Minibinder edits against an ASCH domain-containing protein

The target was an ASCH domain-containing protein from Alphaproteobacteria.

Target sequence: MVAYNFKPRFVEPIALGAKAQTIRAHRGITNQGRHARPGEPLQLYTGMRTRHCKLIGRTTCESVDRIVLTLPSLAQRPSVILTNSAGTVIEDTDDPGKLDAFARRDGFRDFDDMAAFWRAEHPDVWVFSGVVIRWPPFQNLDALDPARAA

Starting binder sequence: MSEFLRNYEDYMEHLSKKFGSVMGALHELMGDDPEVRRLNAKWAGIQAEFGRKFAAAEDASEEEKDRLFNELLQAAADFMNEAFRVYDEELAK

Folding the sequences together gives this model.
């Protein structure tokens, strides 16, 4: 069982089933833990390690793929390369429409919104390497009710 | 050649295209500067290192193969971030 924390902006898309994936940095083999594997239970939280911690939902890891995410810069166009666990490249795209669709699946309005979020969270990072963890979409409308969050 | 080594070669081709784009932008900005030569040599070193590692890992466990791909991707990302940083620093001059 693996728990993942989300910023408040992602609570609604997750609880409505619009966001069914998360992008995370690689985890080492140290005591930092590991990412989920297909078939493992997931617990999705907001406000982890605070007194406002709230469960958004429980689900099951469906897939874990590798990602190389290139953000827009003066030197290079943005792109996404996705690779499955076997090392097969399953997508390599710099097409604006495909990048927008990818960002929307991750709970952003479009790729520009995703890139702005990434630059704010990871200053001085133009290329991000990590994993995409996906789960089957679910709904949990109780997670959206502030009166029930307590 | 195994599927593992074919996947490695295919992935290196994808990464090398991105390297070429970044280094092309650096060359356009800085010319044949020693820093541009250093970065080119560093990428060649990464390619040689992982070429050896992947060739030696053809019969490794699936877990070791997975770790090698993660290491390669992180090394490539770290390299490209260094190249972008050099680019940005030169622009600031």
């Amino acid at each position: 069982m693996v728990a993942y924390n989300f910023k408040p902006r992602f609570v609604e898309p997750i609880a409505l089933g619009a966001k069914a994936q998360t992008i995370r940095a690689h985890r080492g083999i140290t005591n930092q833990g590991r990412h989920a594997r297909p078939g493992e239970p997931l617990q999705l939280y907001t406000g982890m390690r605070t007194r406002h911690c709230k469960l958004i939902g429980r689900t099951t890891c469906e897939s874990v793929d590798r990602i190389v995410l290139t953000l827009p810069s003066l030197a290079q166009r943005p792109s996404v390369i996705l690779t499955n666990s076997a090392g097969t490249v399953i997508e390599d795209t710099d097409d604006p429409g495909k990048l927008d669709a990818f960002a929307r699946r991750d709970g952003f309005r479009d790729f520009d919104d995703m890139a702005a979020f990434w630059r704010a969270e990871h200053p001085d990072v133009w290329v991000f390497s990590g994993v995409v963890i996906r789960w089957p979409p679910f709904q949990n409308l109780d997670a959206l009710d502030p009166a029930r969050a307590a | 050649m195994s599927e593992f080594l074919r996947n490695y070669e295919d992935y290196m081709e994808h990464l090398s295209k991105k390297f070429g784009s970044v280094m092309g932008a650096l060359h356009e900005l800085m010319g044949d500067d020693p820093e541009v030569r250093r970065l080119n040599a560093k990428w060649a070193g990464i390619q040689a290192e992982f070429g050896r590692k992947f060739a030696a890992a053809e019969d490794a466990s699936e877990e070791e193969k997975d770790r090698l791909f993660n290491e390669l991707l992180q090394a490539a990302a770290d390299f490209m971030n260094e190249a972008f940083r050099v680019y940005d620093e030169e622009l600031a001059k």

All structures and binding changes were computational predictions, and none was checked by experiment.

1. The first candidate carried N70S. Asn70, on binder helix 3, lay against target His26 and hydrogen-bonded to target Arg66. The predicted binding call was unchanged relative to the starting sequence, which stayed as the working design. Ser70 kept the His26 contact but lost the hydrogen bond, suggesting that this particular link to Arg66 contributed little.

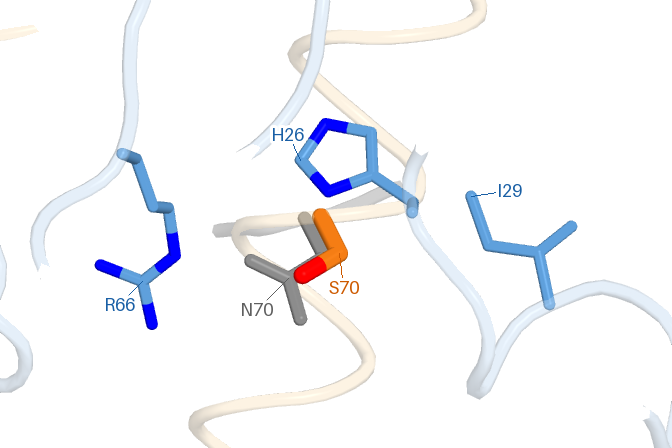
N70S beside target His26, Ile29 and Arg66, with the old side chain in gray, the new one in orange and target residues in blue. Here and below, any dashes link polar atoms that lie close in one sampled model; the text counts only contacts that most of the models share.

2. H14N replaced a histidine on binder helix 1 that rested against target Val89 and Asp92 and hydrogen-bonded to the latter. There was reason to expect weaker binding, and the edit was dropped. Asn14 made no lasting contact with the target, although binder Gln74 gained one with target Ile29. The imidazole ring probably supplied a combination of reach, surface and hydrogen bonding that the smaller amide could not match.

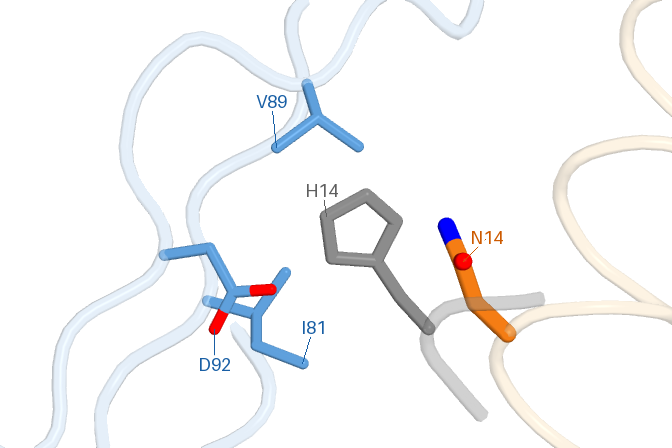
H14N with target Ile81, Val89 and Asp92.

3. E3P changed Glu3, near the start of binder helix 1, which had no persistent target contact. As modelled, this was a non-event for binding, and Glu3 was retained. Pro3 did not engage the target either. Proline is often tolerated in the first turn of a helix, which may explain why it cost nothing here.

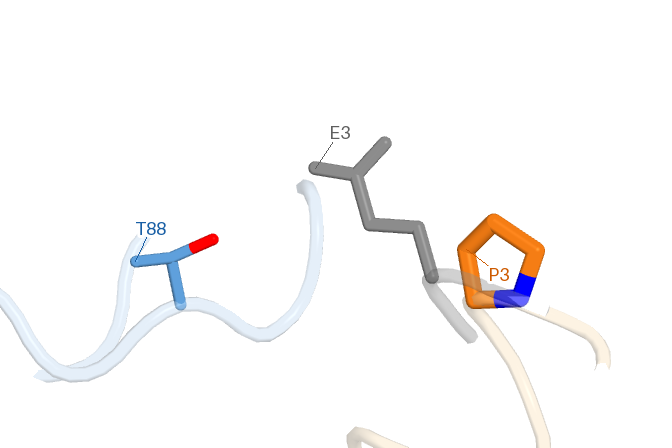
E3P shown with target Thr88.

4. D66P altered Asp66 on binder helix 3, which held target Arg66 through a salt bridge and a backbone hydrogen bond. This candidate was a weaker predicted hit than the working design and was set aside. Pro66 only grazed Arg66, with both interactions gone. Losing the charge pair was a likely cause, but proline can also distort a helix, and this edit could not separate those effects.

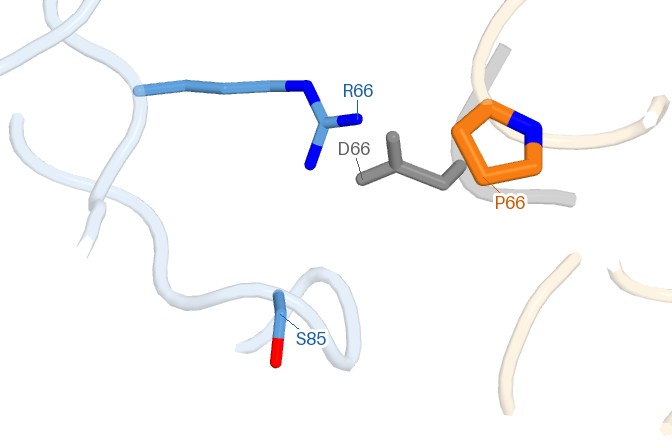
D66P with target Arg66 and Ser85.

5. A25S added a hydroxyl to Ala25 of binder helix 1, which sat against target Ala75. Set beside the working design, the variant was predicted to bind about the same and was not kept. Ser25 preserved the contact and hydrogen-bonded to the Ala75 backbone. Binder Val22 also met target Gln76, and binder Tyr87 met target Leu74. The new hydrogen bond may only have repaid the cost of taking the hydroxyl out of water.

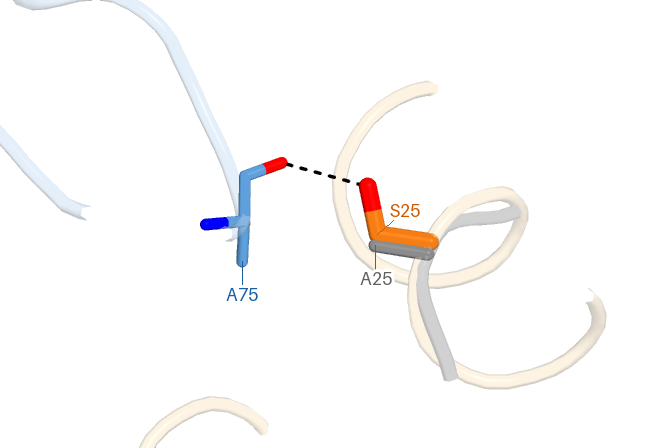
A25S next to target Ala75.

6. R85K exchanged one basic residue for another on binder helix 3, where Arg85 leaned on target Trp126. The computed call was no change in binding, so the working design kept its arginine. Lys85 leaned on Trp126 as well, suggesting that either long side chain could cover this part of the indole ring.

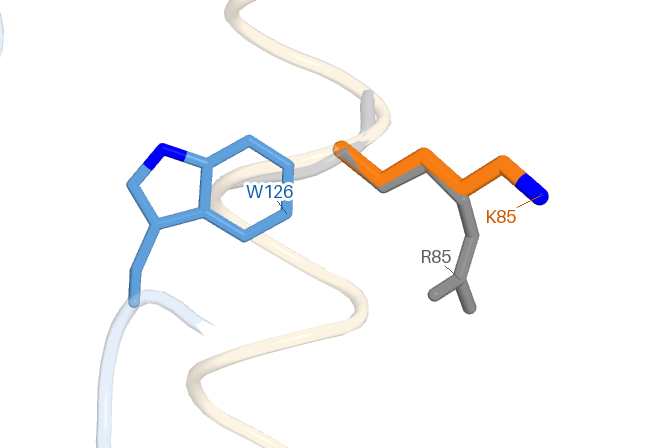
R85K next to target Trp126.

7. K18R changed Lys18 on binder helix 1, which touched target Ile81, hydrogen-bonded to target Ser79 and made a backbone hydrogen bond to target Gln76. There was reason to expect much stronger binding, and this candidate became the working design. Arg18 kept the Gln76 bond, lay along Ser79 and formed salt bridges with target Asp92 and Asp94. Binder Phe84 and Tyr87 also gained contacts with target Thr70 and Leu74, respectively. The broad guanidinium group probably engaged an acidic patch that lysine, despite its equal charge, had not.

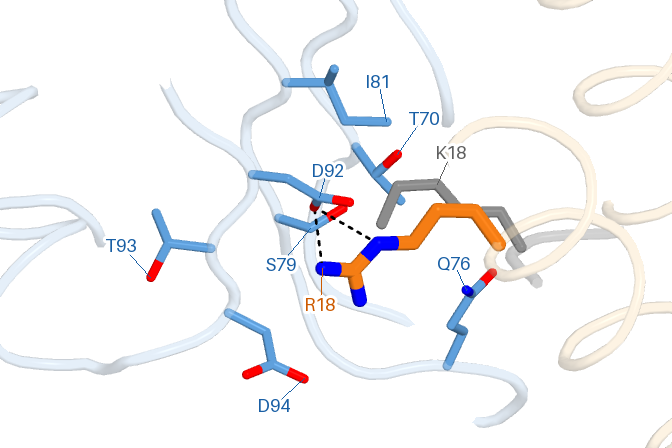
K18R among target Gln76, Ser79, Ile81, Asp92 and Asp94.

8. V22L enlarged Val22 on binder helix 1, which only brushed target Ala75 and Gln76. The prediction read as a gain for binding, and the edit joined K18R in the working design. Leu22 remained just as marginal to those residues, while binder Ser21 lost its contact with Gln76. The contacts did not explain the gain. Leucine's greater preference for helices was one possible contributor.

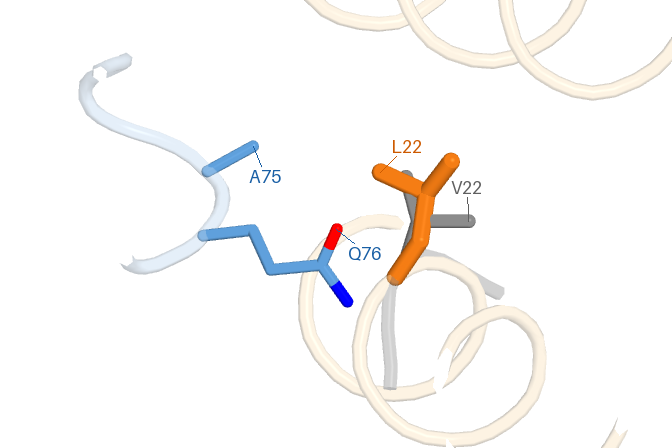
V22L with target Ala75 and Gln76.

9. R18M put an uncharged side chain in place of binder Arg18, which bridged target Asp92 and Asp94, touched Ser79 and made the backbone bond to Gln76. The resulting binder was a weaker predicted hit than the working design, so Arg18 stayed. Met18 retained the Gln76 bond and reached target Val68, but the salt bridges disappeared, and binder Leu73 lost its own contact with Val68. A nonpolar contact apparently could not make up for leaving the acidic patch without a salt-bridge partner.

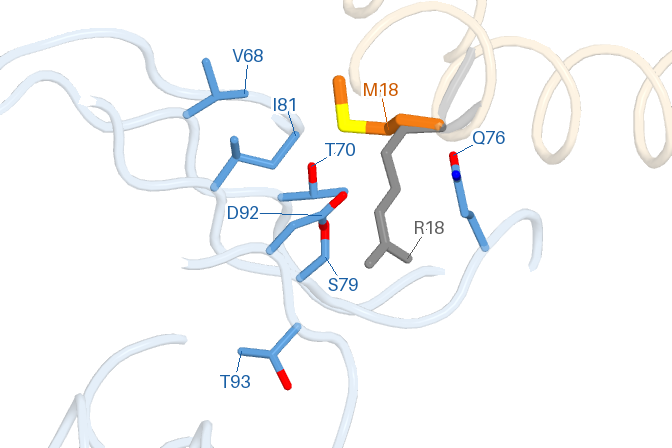
R18M among target Val68, Gln76, Ser79 and Asp92.

10. L73A shortened Leu73 on binder helix 3, which lay against target Arg66 and Val68. Compared with the working design, the variant was predicted to bind more tightly, and the edit was carried forward. Ala73 touched only Arg66. Elsewhere, binder Ser21, Asp66 and Phe69 gained contacts with target Gln76, Ser85 and Ala86, respectively, while binder Leu91 parted from target Leu74. Removing bulk may have let the neighboring stretch of helix settle closer to the target loop containing Ser85 and Ala86.

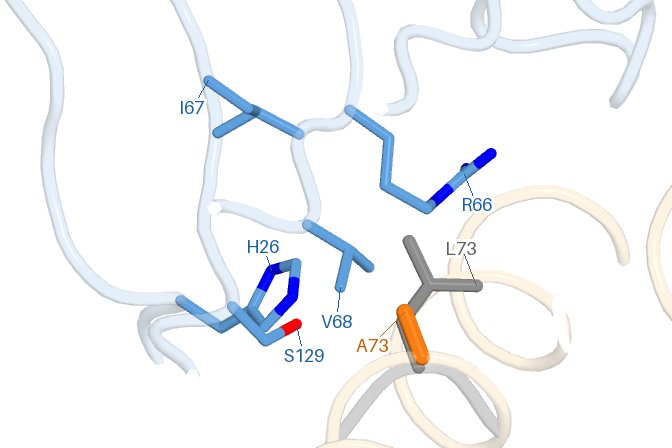
L73A with target His26, Arg66, Val68 and Ser129.

11. F69E placed an acid on binder helix 3, where the Phe69 ring covered target Arg66, Ala86 and Gly87. Predicted binding was called unchanged relative to the working design, and the edit was not adopted. Glu69 traded that packing for a salt bridge with Arg66. Binder Tyr11 shifted from target Thr83 to Val89, binder Asn7 lost its hydrogen bond to target Thr88, and binder Ser21 left target Gln76. The new charge pair plausibly offset the losses without exceeding them.

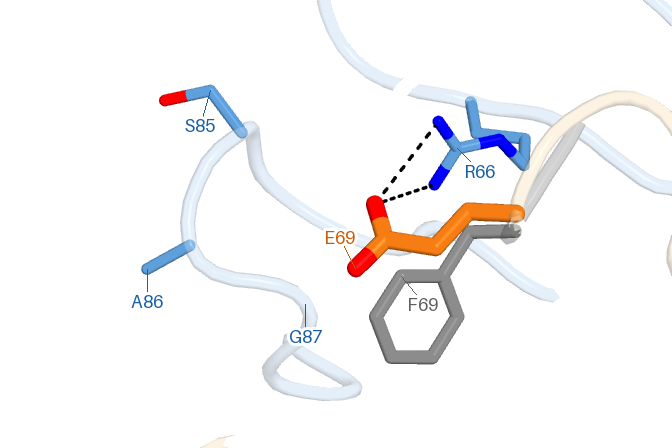
F69E beside target Arg66, Ser85, Ala86 and Gly87.

12. F84V trimmed Phe84 on binder helix 3, whose ring nestled among target Thr70, Ala75, Gln76, Trp126 and Val127. Binding was expected to be neither stronger nor weaker, and Phe84 was retained. Val84 reached only Trp126. Binder Leu22 and Leu91 picked up target Ala75 and Leu74, respectively, while binder Arg18 and Ser21 lost their links to Gln76 and binder Arg85 left Trp126. The leucine contacts may have compensated, but the contacts did not fully explain why so large a loss of packing was tolerated.

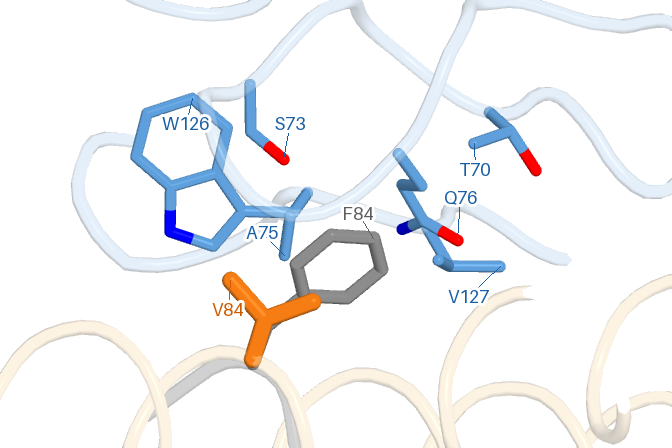
F84V among target Thr70, Ala75, Gln76, Trp126 and Val127.

13. A25D introduced a charge at binder Ala25, which still rested on target Ala75. In the prediction this amounted to a non-event for binding, and the working design stood. Asp25 made only glancing contact with Ala75, and binder Ser21 lost touch with target Gln76. Together with A25S, this suggested a permissive position whose contact with Ala75 mattered little.

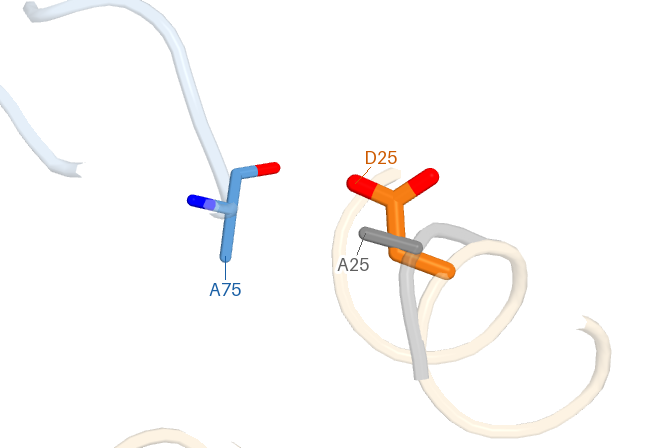
A25D next to target Ala75.

14. D88A removed the carboxylate from Asp88, late in binder helix 3, which lay against target Trp126. The binder was a comparable predicted hit to the working design, and the edit was left out. Ala88 still met Trp126, so that contact probably depended on the part of the residue nearest the backbone more than on its charge.

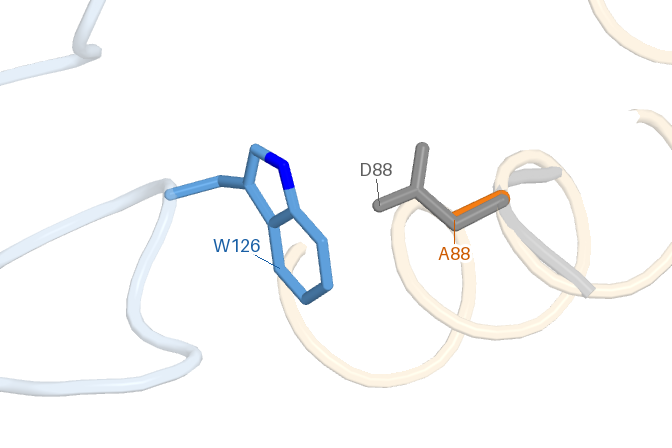
D88A next to target Trp126.

15. R18P substituted proline for binder Arg18, the helix 1 residue that paired with target Asp92 and Asp94 and contacted Ser79 and Gln76. The variant and the working design were predicted to bind about equally, and Arg18 was kept. Pro18 preserved only the backbone hydrogen bond to Gln76. Binder Ser21 and Asn81 lost their packing against target Gln76 and Val127, respectively, but binder Lys17 formed a new salt bridge with Asp92. That substitute charge pair, which had not appeared with R18M, may explain the different outcomes, although R18M was tested before L73A was added. Tolerance of a proline within the helix remained surprising.

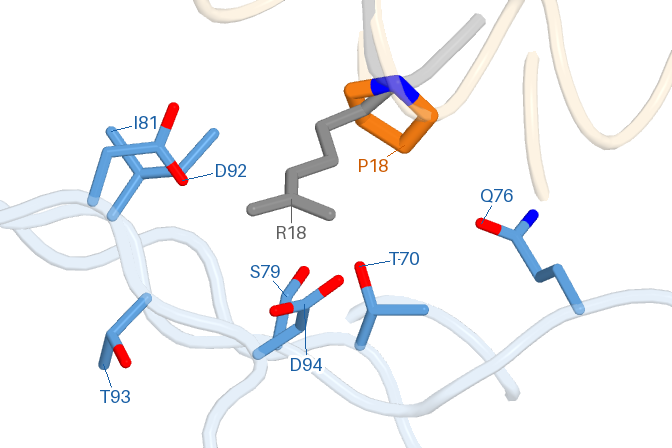
R18P among target Gln76, Ser79, Asp92 and Asp94.

The best design overall carried K18R+V22L+L73A. It was predicted to bind far better than the start, and its interface was modelled with confidence.

Final binder sequence: MSEFLRNYEDYMEHLSKRFGSLMGALHELMGDDPEVRRLNAKWAGIQAEFGRKFAAAEDASEEEKDRLFNELAQAAADFMNEAFRVYDEELAK

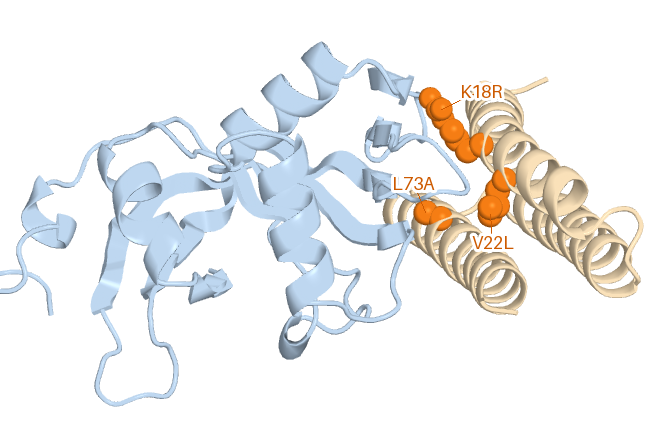
The final complex, with the target in pale blue, the binder in pale orange and the side chains of K18R+V22L+L73A as orange spheres.

On binder helix 1, the predictions favored a positive charge able to reach the acidic patch at target Asp92 and Asp94, with arginine clearly preferred to lysine at position 18. They also favored histidine at 14, against target Val89 and Asp92, and leucine over valine at 22, for reasons the contacts left open. On helix 3, they favored aspartate at 66 to pair with target Arg66, and a small side chain at 73 beside that same arginine.

Binder Asn7 and Asn81 hydrogen-bonded to the target backbone, and binder Tyr11 and Met80 supplied packing, but none was edited, so their importance was untested. Binder positions 3, 25, 69, 70, 84, 85 and 88 accepted the replacements tried without predicted benefit, even where a hydrogen bond or salt bridge was added. The predictions argued against shortening binder His14 to asparagine, putting proline at 66, keeping a bulky leucine at 73, or removing the charge at 18 when no neighboring residue took over the salt bridge to target Asp92.